# Antibody Fv substitutions against a TopBP1 BRCT domain

The target is a BRCT domain of DNA topoisomerase 2-binding protein 1-A from Xenopus laevis. The site spans two helical regions and the strands and loops beside them. Every structure and binding outcome here is predicted from modelled complexes, not measured.

Target sequence: VYNMAMADVTISCTSLDKETREDVHHYVQIMGGCVYRDLNVSVTHLIAGEVGSKKYLVAASLEKPILLPSWVKELWEKSNQRIIRYSDV

Starting Fv: VH: QVQLVQSGSEVKKPGASVKVSCKASGYTLGGYDISWVRQAPGQGLEWMGWIYSDGGMAKYGNNLQGRVTVTTDTSTATAYMEVRSLTSDDTAVYYCARRPLLYLLKRDEVWGQGTLVTVSS VL: DVVMTQSPLSLPVTLGQPASISCRSSQSLVDDDGDSWLNWFQQRPGQSPRRLIYKASNRDSGVPDRFSGSGSGTTFTLKISRVEAEDVGIYYCMQDLHSPRTFGQGTKVEIK

Predicted complex (target, then binder):
Amino acid sequence: VYNMAMADVTISCTSLDKETREDVHHYVQIMGGCVYRDLNVSVTHLIAGEVGSKKYLVAASLEKPILLPSWVKELWEKSNQRIIRYSDV
Amino acid sequence: QVQLVQSGSEVKKPGASVKVSCKASGYTLGGYDISWVRQAPGQGLEWMGWIYSDGGMAKYGNNLQGRVTVTTDTSTATAYMEVRSLTSDDTAVYYCARRPLLYLLKRDEVWGQGTLVTVSS
Amino acid sequence: DVVMTQSPLSLPVTLGQPASISCRSSQSLVDDDGDSWLNWFQQRPGQSPRRLIYKASNRDSGVPDRFSGSGSGTTFTLKISRVEAEDVGIYYCMQDLHSPRTFGQGTKVEIK
């Protein structure tokens, strides 16, 4: 793994359509982060498309950061030059 | 209370482009998806594309063949949809719609009034 | 694309009587949270569409409780318990789990 912009980040997703969730998972993993299906103690950030799901309410009560998918894409765009070298062989 | 106000109707010739605006009044676009839906005369609804209001992930219908671009301008609380290479099959009423912002904790979807685009020679 | 099939396409109803509209999807609409991403819209003559129901059974604010949604997975129903004159229009189901988002053909509800 070459891009480590999200090395300390573990996400779970809620209320996202399938294509958006797959994009979020992909970019988080490329940036060195982890993804979990469930909201568990290891999850540092919840990525949500709307308010009101069970995951959303639990994350809010635990004061975990809740962010839109665009946060992931923005970080990828700022850091994307780092991934090239793994595949240059 | 948020309202979406769309730009006025347009008449275009085949091959031209059209750009429809969708302005949120009374508050910002931030934090939600903005969807574009069209309805040809006497027909059902067709999803065109969507984008998060901050210019993030844009998604489009498969049958649009790269002719549609959706964008936002957060400084003016305005979303745009551009359709290029127009044909008579693109004659329709075009609607914008959005879900409420997360920090408002509302889940209602708001629709613009519609913009008629007529493509004729 | 996920195909959304509505039945019936035309629904003449009597005021005060119940009405029911079915929607079937070609793929499951269940997400990882267990929610079915099926929406119902109403379009009154000459107006923009209005969402009535989201996630199969949740009414939007301001939607009368005579409207109810049910179903999960691939089969869904919109019910109107007692049809009123203002319920005339075209009703669409729509899925927004799979890209692209897709609508049903519409069901035209009109008073006999």

Numbering is sequential along each chain. Binder residues are marked heavy or light, and unmarked residues belong to the target. Each variant is built on the current lead, initially the starting Fv, and compared with it.

## CDR-H2 and CDR-L1

The first variant is heavy Y52H+R99L+R107I with light D32P. Heavy Tyr52 rests on Leu68 and Pro69, heavy Arg99 has no stable contact, heavy Arg107 grazes Val51, and light Asp32 pairs with Arg21. Should the binder carry these substitutions, its predicted affinity will fall sharply. No reliable pose emerges, so lost aromatic packing and the lost salt bridge are only candidate causes.

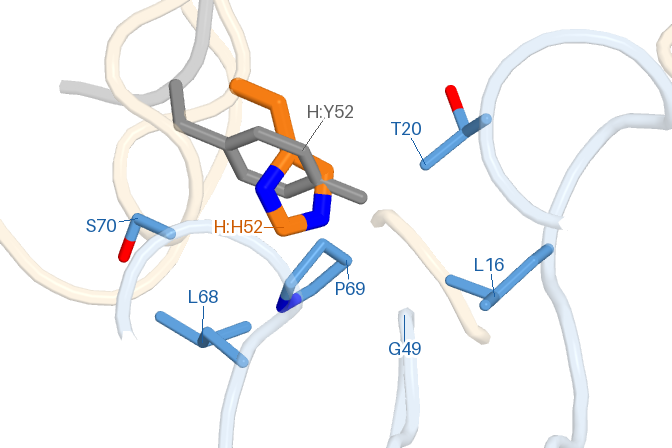
Heavy Y52H, overlaid on the earlier pose near Leu68, Pro69 and Ser70, with the old side chain gray, the new one orange and target residues blue. Here and below, any dashes link polar atoms that lie close in one sampled model; the text counts only contacts that most of the models share.

Heavy G56Y+K59A with light D32G alters a glycine that brushes Ser70, a lysine that lies against Glu19 and pairs with Asp23, and the partner of Arg21. Per the model, this probably impairs recognition severely. The binder's placement is uncertain, plausibly because two salt bridges are removed at once.

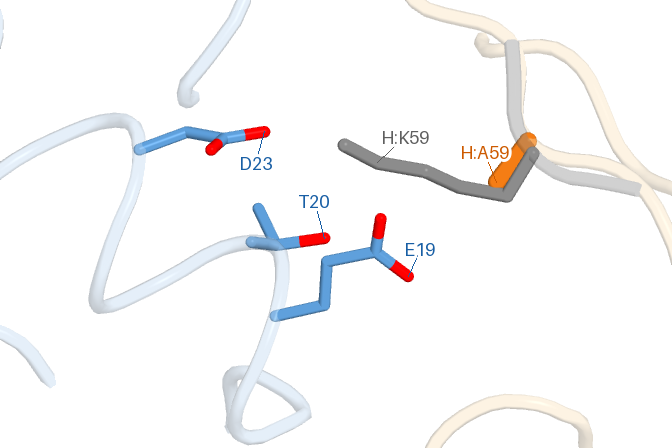
Heavy K59A, overlaid on the earlier pose beside Glu19, Thr20 and Asp23.

Next comes heavy M57Y+K59H+R107K with light W37L. Besides heavy Lys59 and Arg107, this replaces heavy Met57, which contacts Asp23 and Pro69, and light Trp37, which covers Ser15 through Asp17. The modelled interface is likely far worse than the current lead's. Again there is no dependable pose. Histidine is a short, mostly neutral substitute for lysine, and leucine offers less surface than tryptophan, so either could contribute.

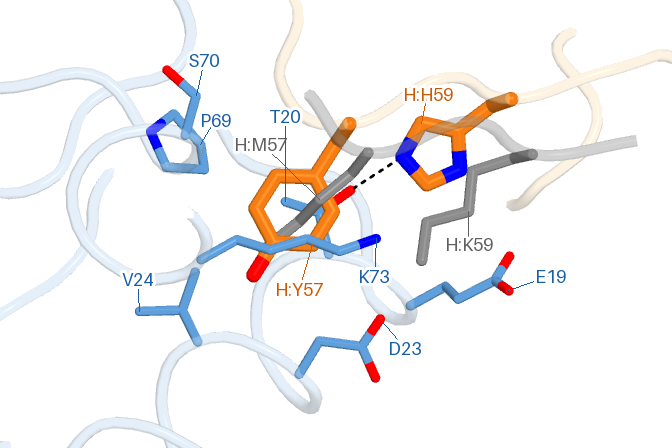
Heavy M57Y+K59H near Glu19, Asp23, Pro69 and Lys73.

## CDR-L3 and target residues 17 to 21

In heavy G31N+Y103P with light L97Y, heavy Gly31 starts at the edge of Leu68, heavy Tyr103 has no lasting contact, and light Leu97 holds Lys18 through packing and a backbone hydrogen bond. With these substitutions, affinity is expected to rise, and the variant becomes the current lead. Light Tyr97 keeps both interactions, extends over Asp17 and hydrogen-bonds to Arg21, as a ring with a polar tip can. Heavy Asn31 settles on Leu68, while heavy Pro103 just reaches Val51. Their separate contributions are unresolved.

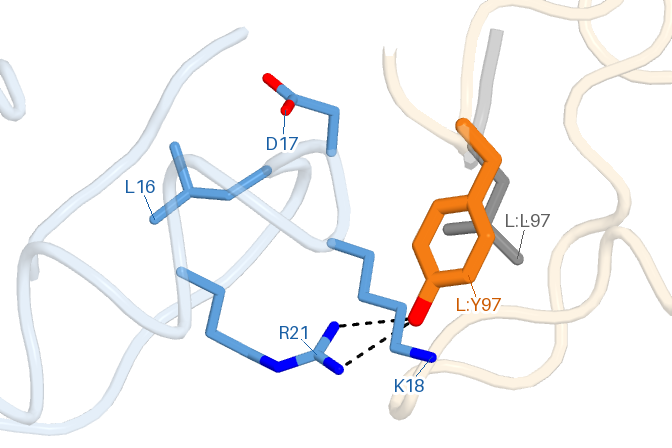
Light L97Y beside Asp17, Lys18 and Arg21.

Heavy R107E with light Y97L changes an arginine now without stable contact and the tyrosine spanning Asp17, Lys18 and Arg21. In the model, the pair probably weakens recognition greatly. Light Leu97 touches Asp17 and retains the backbone bond, but loses the Arg21 bond and the packing on Lys18. That suggests the tyrosine matters, although heavy Glu107, which makes no stable contact, also adds negative charge against an acidic site.

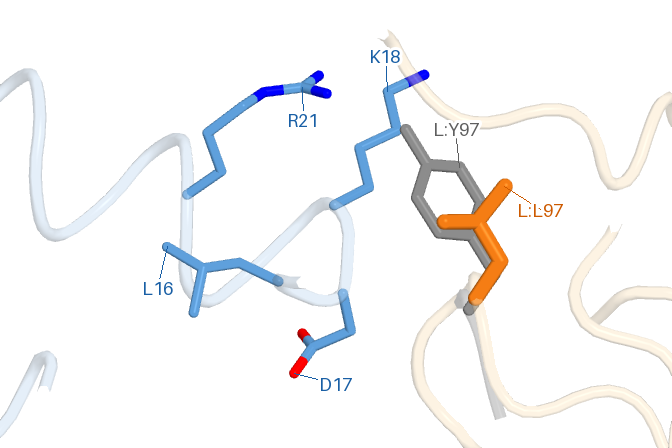
Light Y97L beside Asp17, Lys18 and Arg21.

Heavy D54E+R107T with light D96S+Y97D revisits both positions and adds heavy Asp54, hydrogen-bonded to Ser70, and light Asp96, which skims Asp17. Its computed interface is likely much poorer than the current lead's. The model cannot place this binder with confidence. Exchanging a ring for a carboxylate near Asp17 is one plausible cause.

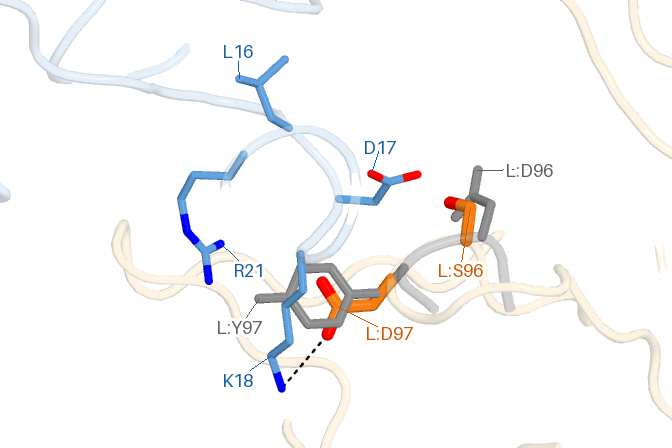
Light D96S+Y97D near Leu16, Asp17, Lys18 and Arg21.

## CDR-H2 and the Ser70 helix

Heavy Y52R+R107Y with light H98Q+S99A replaces heavy Tyr52 on Pro69, the unengaged heavy Arg107, light His98 at the fringe of Lys18, and light Ser99, hydrogen-bonded to Glu19. Should the binder take these on, its predicted affinity will drop. Heavy Arg52 bonds to Asp17 and Thr20, and light Arg101 gains salt bridges to Asp17 and Glu19. However, heavy Asp54 releases Ser70, and heavy Met57 leaves Pro69 and Lys73. The new charge pairs apparently do not compensate for a looser hold on this helix.

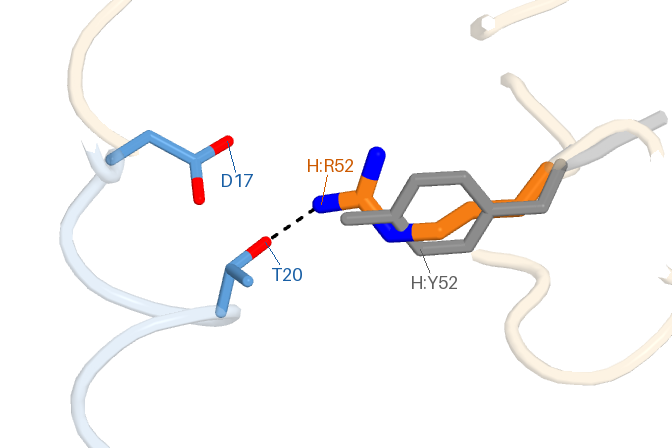
Heavy Y52R near Asp17 and Thr20, with the old binder overlaid on the new pose.

Heavy G56F with light R101Y changes a glycine in slight contact with Ser70 and Lys73 and an arginine with no stable partner in the current lead. According to the model, this probably enhances recognition greatly, and both substitutions are carried forward. Heavy Phe56 lies across Ser70, Glu74 and Glu77, with a backbone hydrogen bond to Lys73, and light Tyr101 meets Asp17. Heavy Leu102 also gains contact with Ile66 and a backbone bond to Gly49. The two rings may fill unused space and seat the whole Fv more closely.

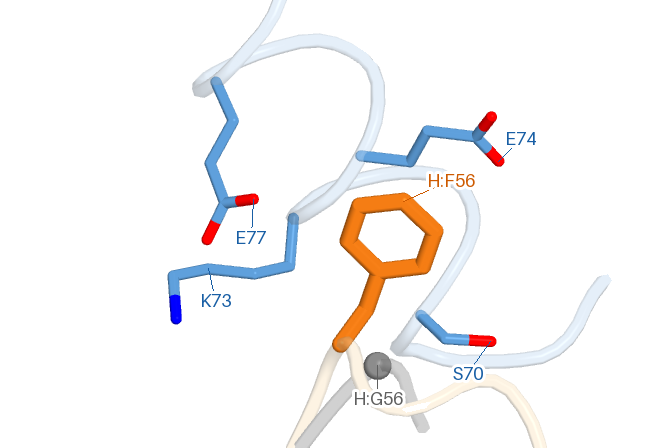
Heavy G56F beside Ser70, Lys73, Glu74 and Glu77.

Heavy M57E with light D32W replaces the methionine on Pro69, Ser70 and Lys73 and the aspartate paired with Arg21. The predicted interface is likely far inferior to the current lead's. Heavy Glu57 pairs with Lys73 but approaches the like-charged Asp23, and light Trp32 packs against Arg21, His25 and Arg37. The pose shifts, and heavy Lys59 loses its salt bridge to Asp23. Repulsion, added bulk or both may be responsible.

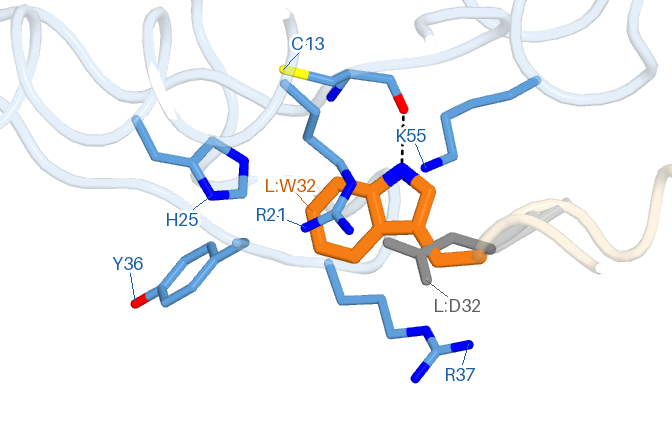
Light D32W near Arg21, His25 and Arg37.

Heavy F56A with light D32E+Y97L alters the ring on the Ser70 helix and two partners of Arg21. Should the binder carry all three, its modelled affinity will decline steeply. Light Glu32 preserves the salt bridge, but heavy Ala56 reaches only Glu74, and light Leu97 keeps only its backbone bond. Losing two broad aromatic contacts is the likeliest explanation.

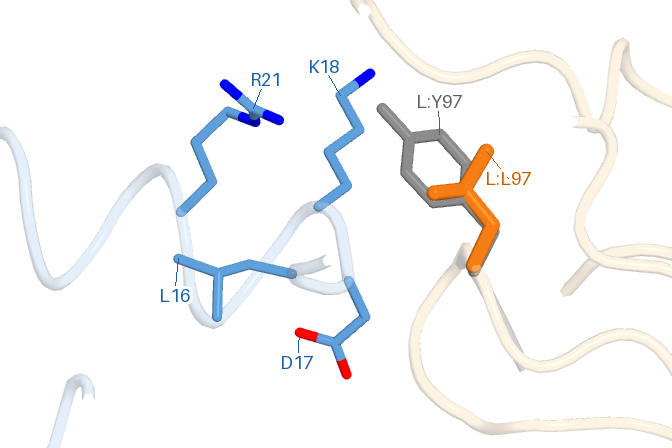
Light Y97L alongside Leu16, Asp17, Lys18 and Arg21.

## CDR-H3 and the surrounding loops

In heavy D33M+L105Y with light D33E+D35V, heavy Asp33 and light Asp35 have no stable contacts to begin with, and heavy Leu105 grazes Val51. Light Asp33 bonds to Thr14, the Ser15 backbone and Lys55. Per the model, the combination probably improves recognition, making it the current lead. Heavy Tyr105 packs against Val51. Light Glu33 keeps the Thr14 bond but loses the Ser15 bond, and rests on Lys55 without a salt bridge. Heavy Met33 and light Val35 remain unengaged. Better coverage of Val51 or a less acidic binder may explain the gain.

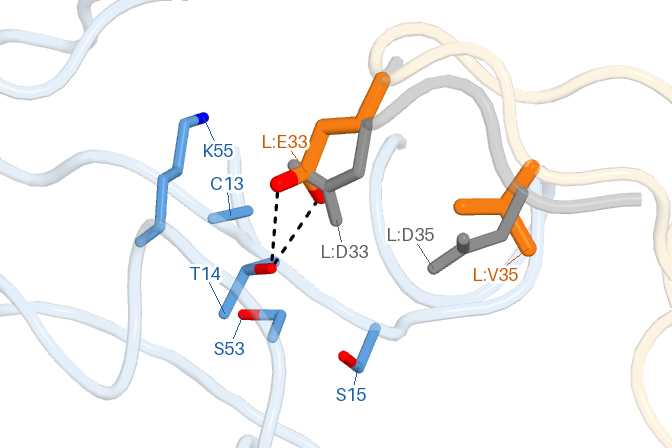
Light D33E+D35V near Thr14, Ser15 and Lys55.

Heavy N31S+L101F+Y105V with light D96Q changes the two heavy residues on Leu68, the tyrosine on Val51 and the aspartate skimming Asp17. The computed interface is likely worse than the current lead's. Heavy Phe101 spreads over Ala48 through Val51, Tyr56 and Leu68, yet heavy Leu102 loses Ala48 and its Gly49 bond. Heavy Val105 has no stable contact, and heavy Phe56 loses its bond to Lys73. The larger ring may be displacing its neighbor.

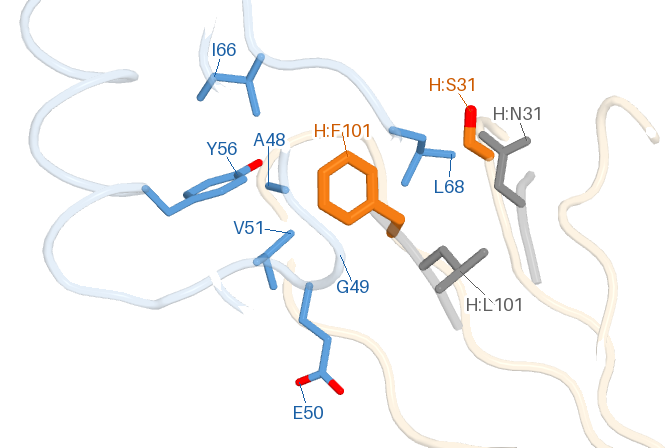
Heavy N31S+L101F near Ala48, Gly49, Val51, Tyr56 and Leu68.

Heavy Y105F+R107I replaces the tyrosine on Val51 and an arginine that now bonds to Glu50 and the Val51 backbone. With this pair, predicted affinity will hold roughly steady, and the current lead is retained. Heavy Phe105 only brushes Val51, and heavy Ile107 has no stable contact, suggesting that these interactions contribute little.

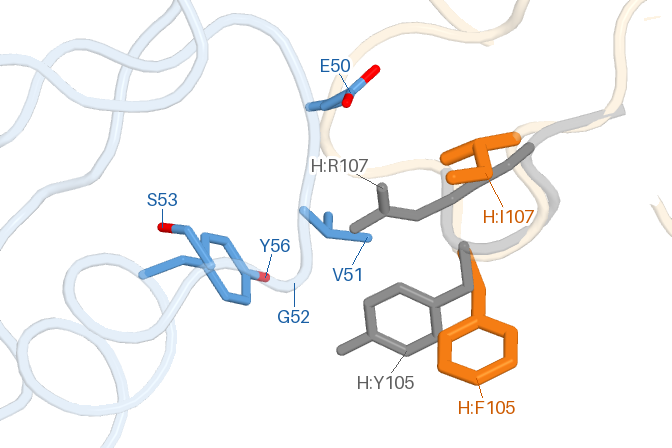
Heavy Y105F+R107I beside Glu50, Val51 and Gly52.

Heavy N31M with light D96K changes the asparagine on Leu68 and the aspartate at the edge of Asp17. The model indicates that this probably impairs recognition. Each new residue touches the target much as before, so direct contacts do not explain the result. Elsewhere, heavy Leu102 lets go of Gly49, and heavy Phe56 of Ser70.

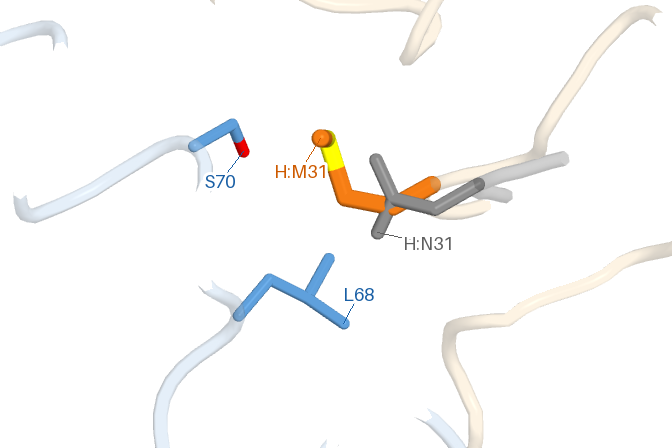
Heavy N31M near Leu68 and Ser70.

Heavy F56Y with light D96E+Y97L+S99D alters the ring on the Ser70 helix and the light residues facing Asp17, Lys18, Glu19 and Arg21. Its modelled interface is likely far worse than the current lead's. No reliable pose is found. Losing light Tyr97 and placing an acid beside Glu19 could both contribute, and the effect of the added hydroxyl at heavy 56 is unknown.

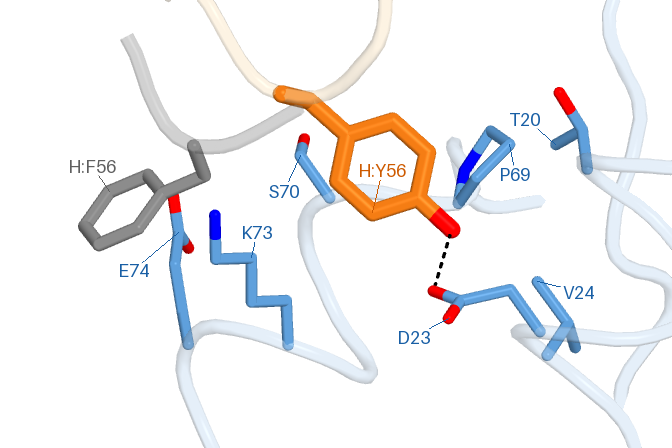
Heavy F56Y near Ser70, Lys73 and Glu74.

## The whole interface

The best design carries heavy G31N+D33M+G56F+Y103P+L105Y and light D33E+D35V+L97Y+R101Y. It has a confidently modelled interface and is predicted to bind far better than the starting Fv.

Final Fv: VH: QVQLVQSGSEVKKPGASVKVSCKASGYTLGNYMISWVRQAPGQGLEWMGWIYSDGFMAKYGNNLQGRVTVTTDTSTATAYMEVRSLTSDDTAVYYCARRPLLPLYKRDEVWGQGTLVTVSS VL: DVVMTQSPLSLPVTLGQPASISCRSSQSLVDDEGVSWLNWFQQRPGQSPRRLIYKASNRDSGVPDRFSGSGSGTTFTLKISRVEAEDVGIYYCMQDYHSPYTFGQGTKVEIK

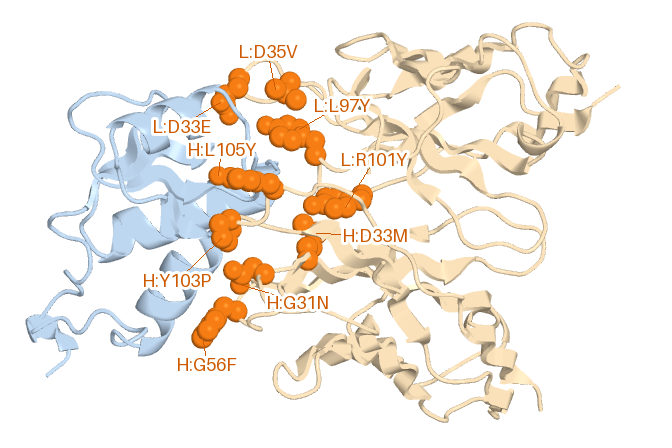
The final complex, with the target pale blue, the binder pale orange and the side chains that differ from the start as orange spheres.

No substitution is tested alone, so each positional preference is an inference. The predictions favor broad aromatic contacts: phenylalanine at heavy 56 on the Ser70 helix, tyrosine at light 97 across Asp17, Lys18 and Arg21, and tyrosine at light 101 on Asp17. They also favor keeping heavy Tyr52 and Met57 around Pro69 and light Trp37 over Ser15 through Asp17. Compact heavy Leu101 and Leu102 suit the patch around Leu68, with the latter bonded to the Gly49 backbone.

Polar support comes from heavy Asp54 at Ser70, heavy Lys59 at Asp23, light Asp32 at Arg21 and light Ser99 at Glu19. Heavy 107 appears more tolerant, whereas every variant replacing light Asp96 does worse despite that residue's slight contact. The predictions disfavor shrinking the aromatic anchors, adding acids beside Asp17, Glu19 or Asp23, and gaining salt bridges or bulk at the expense of existing packing and backbone bonds.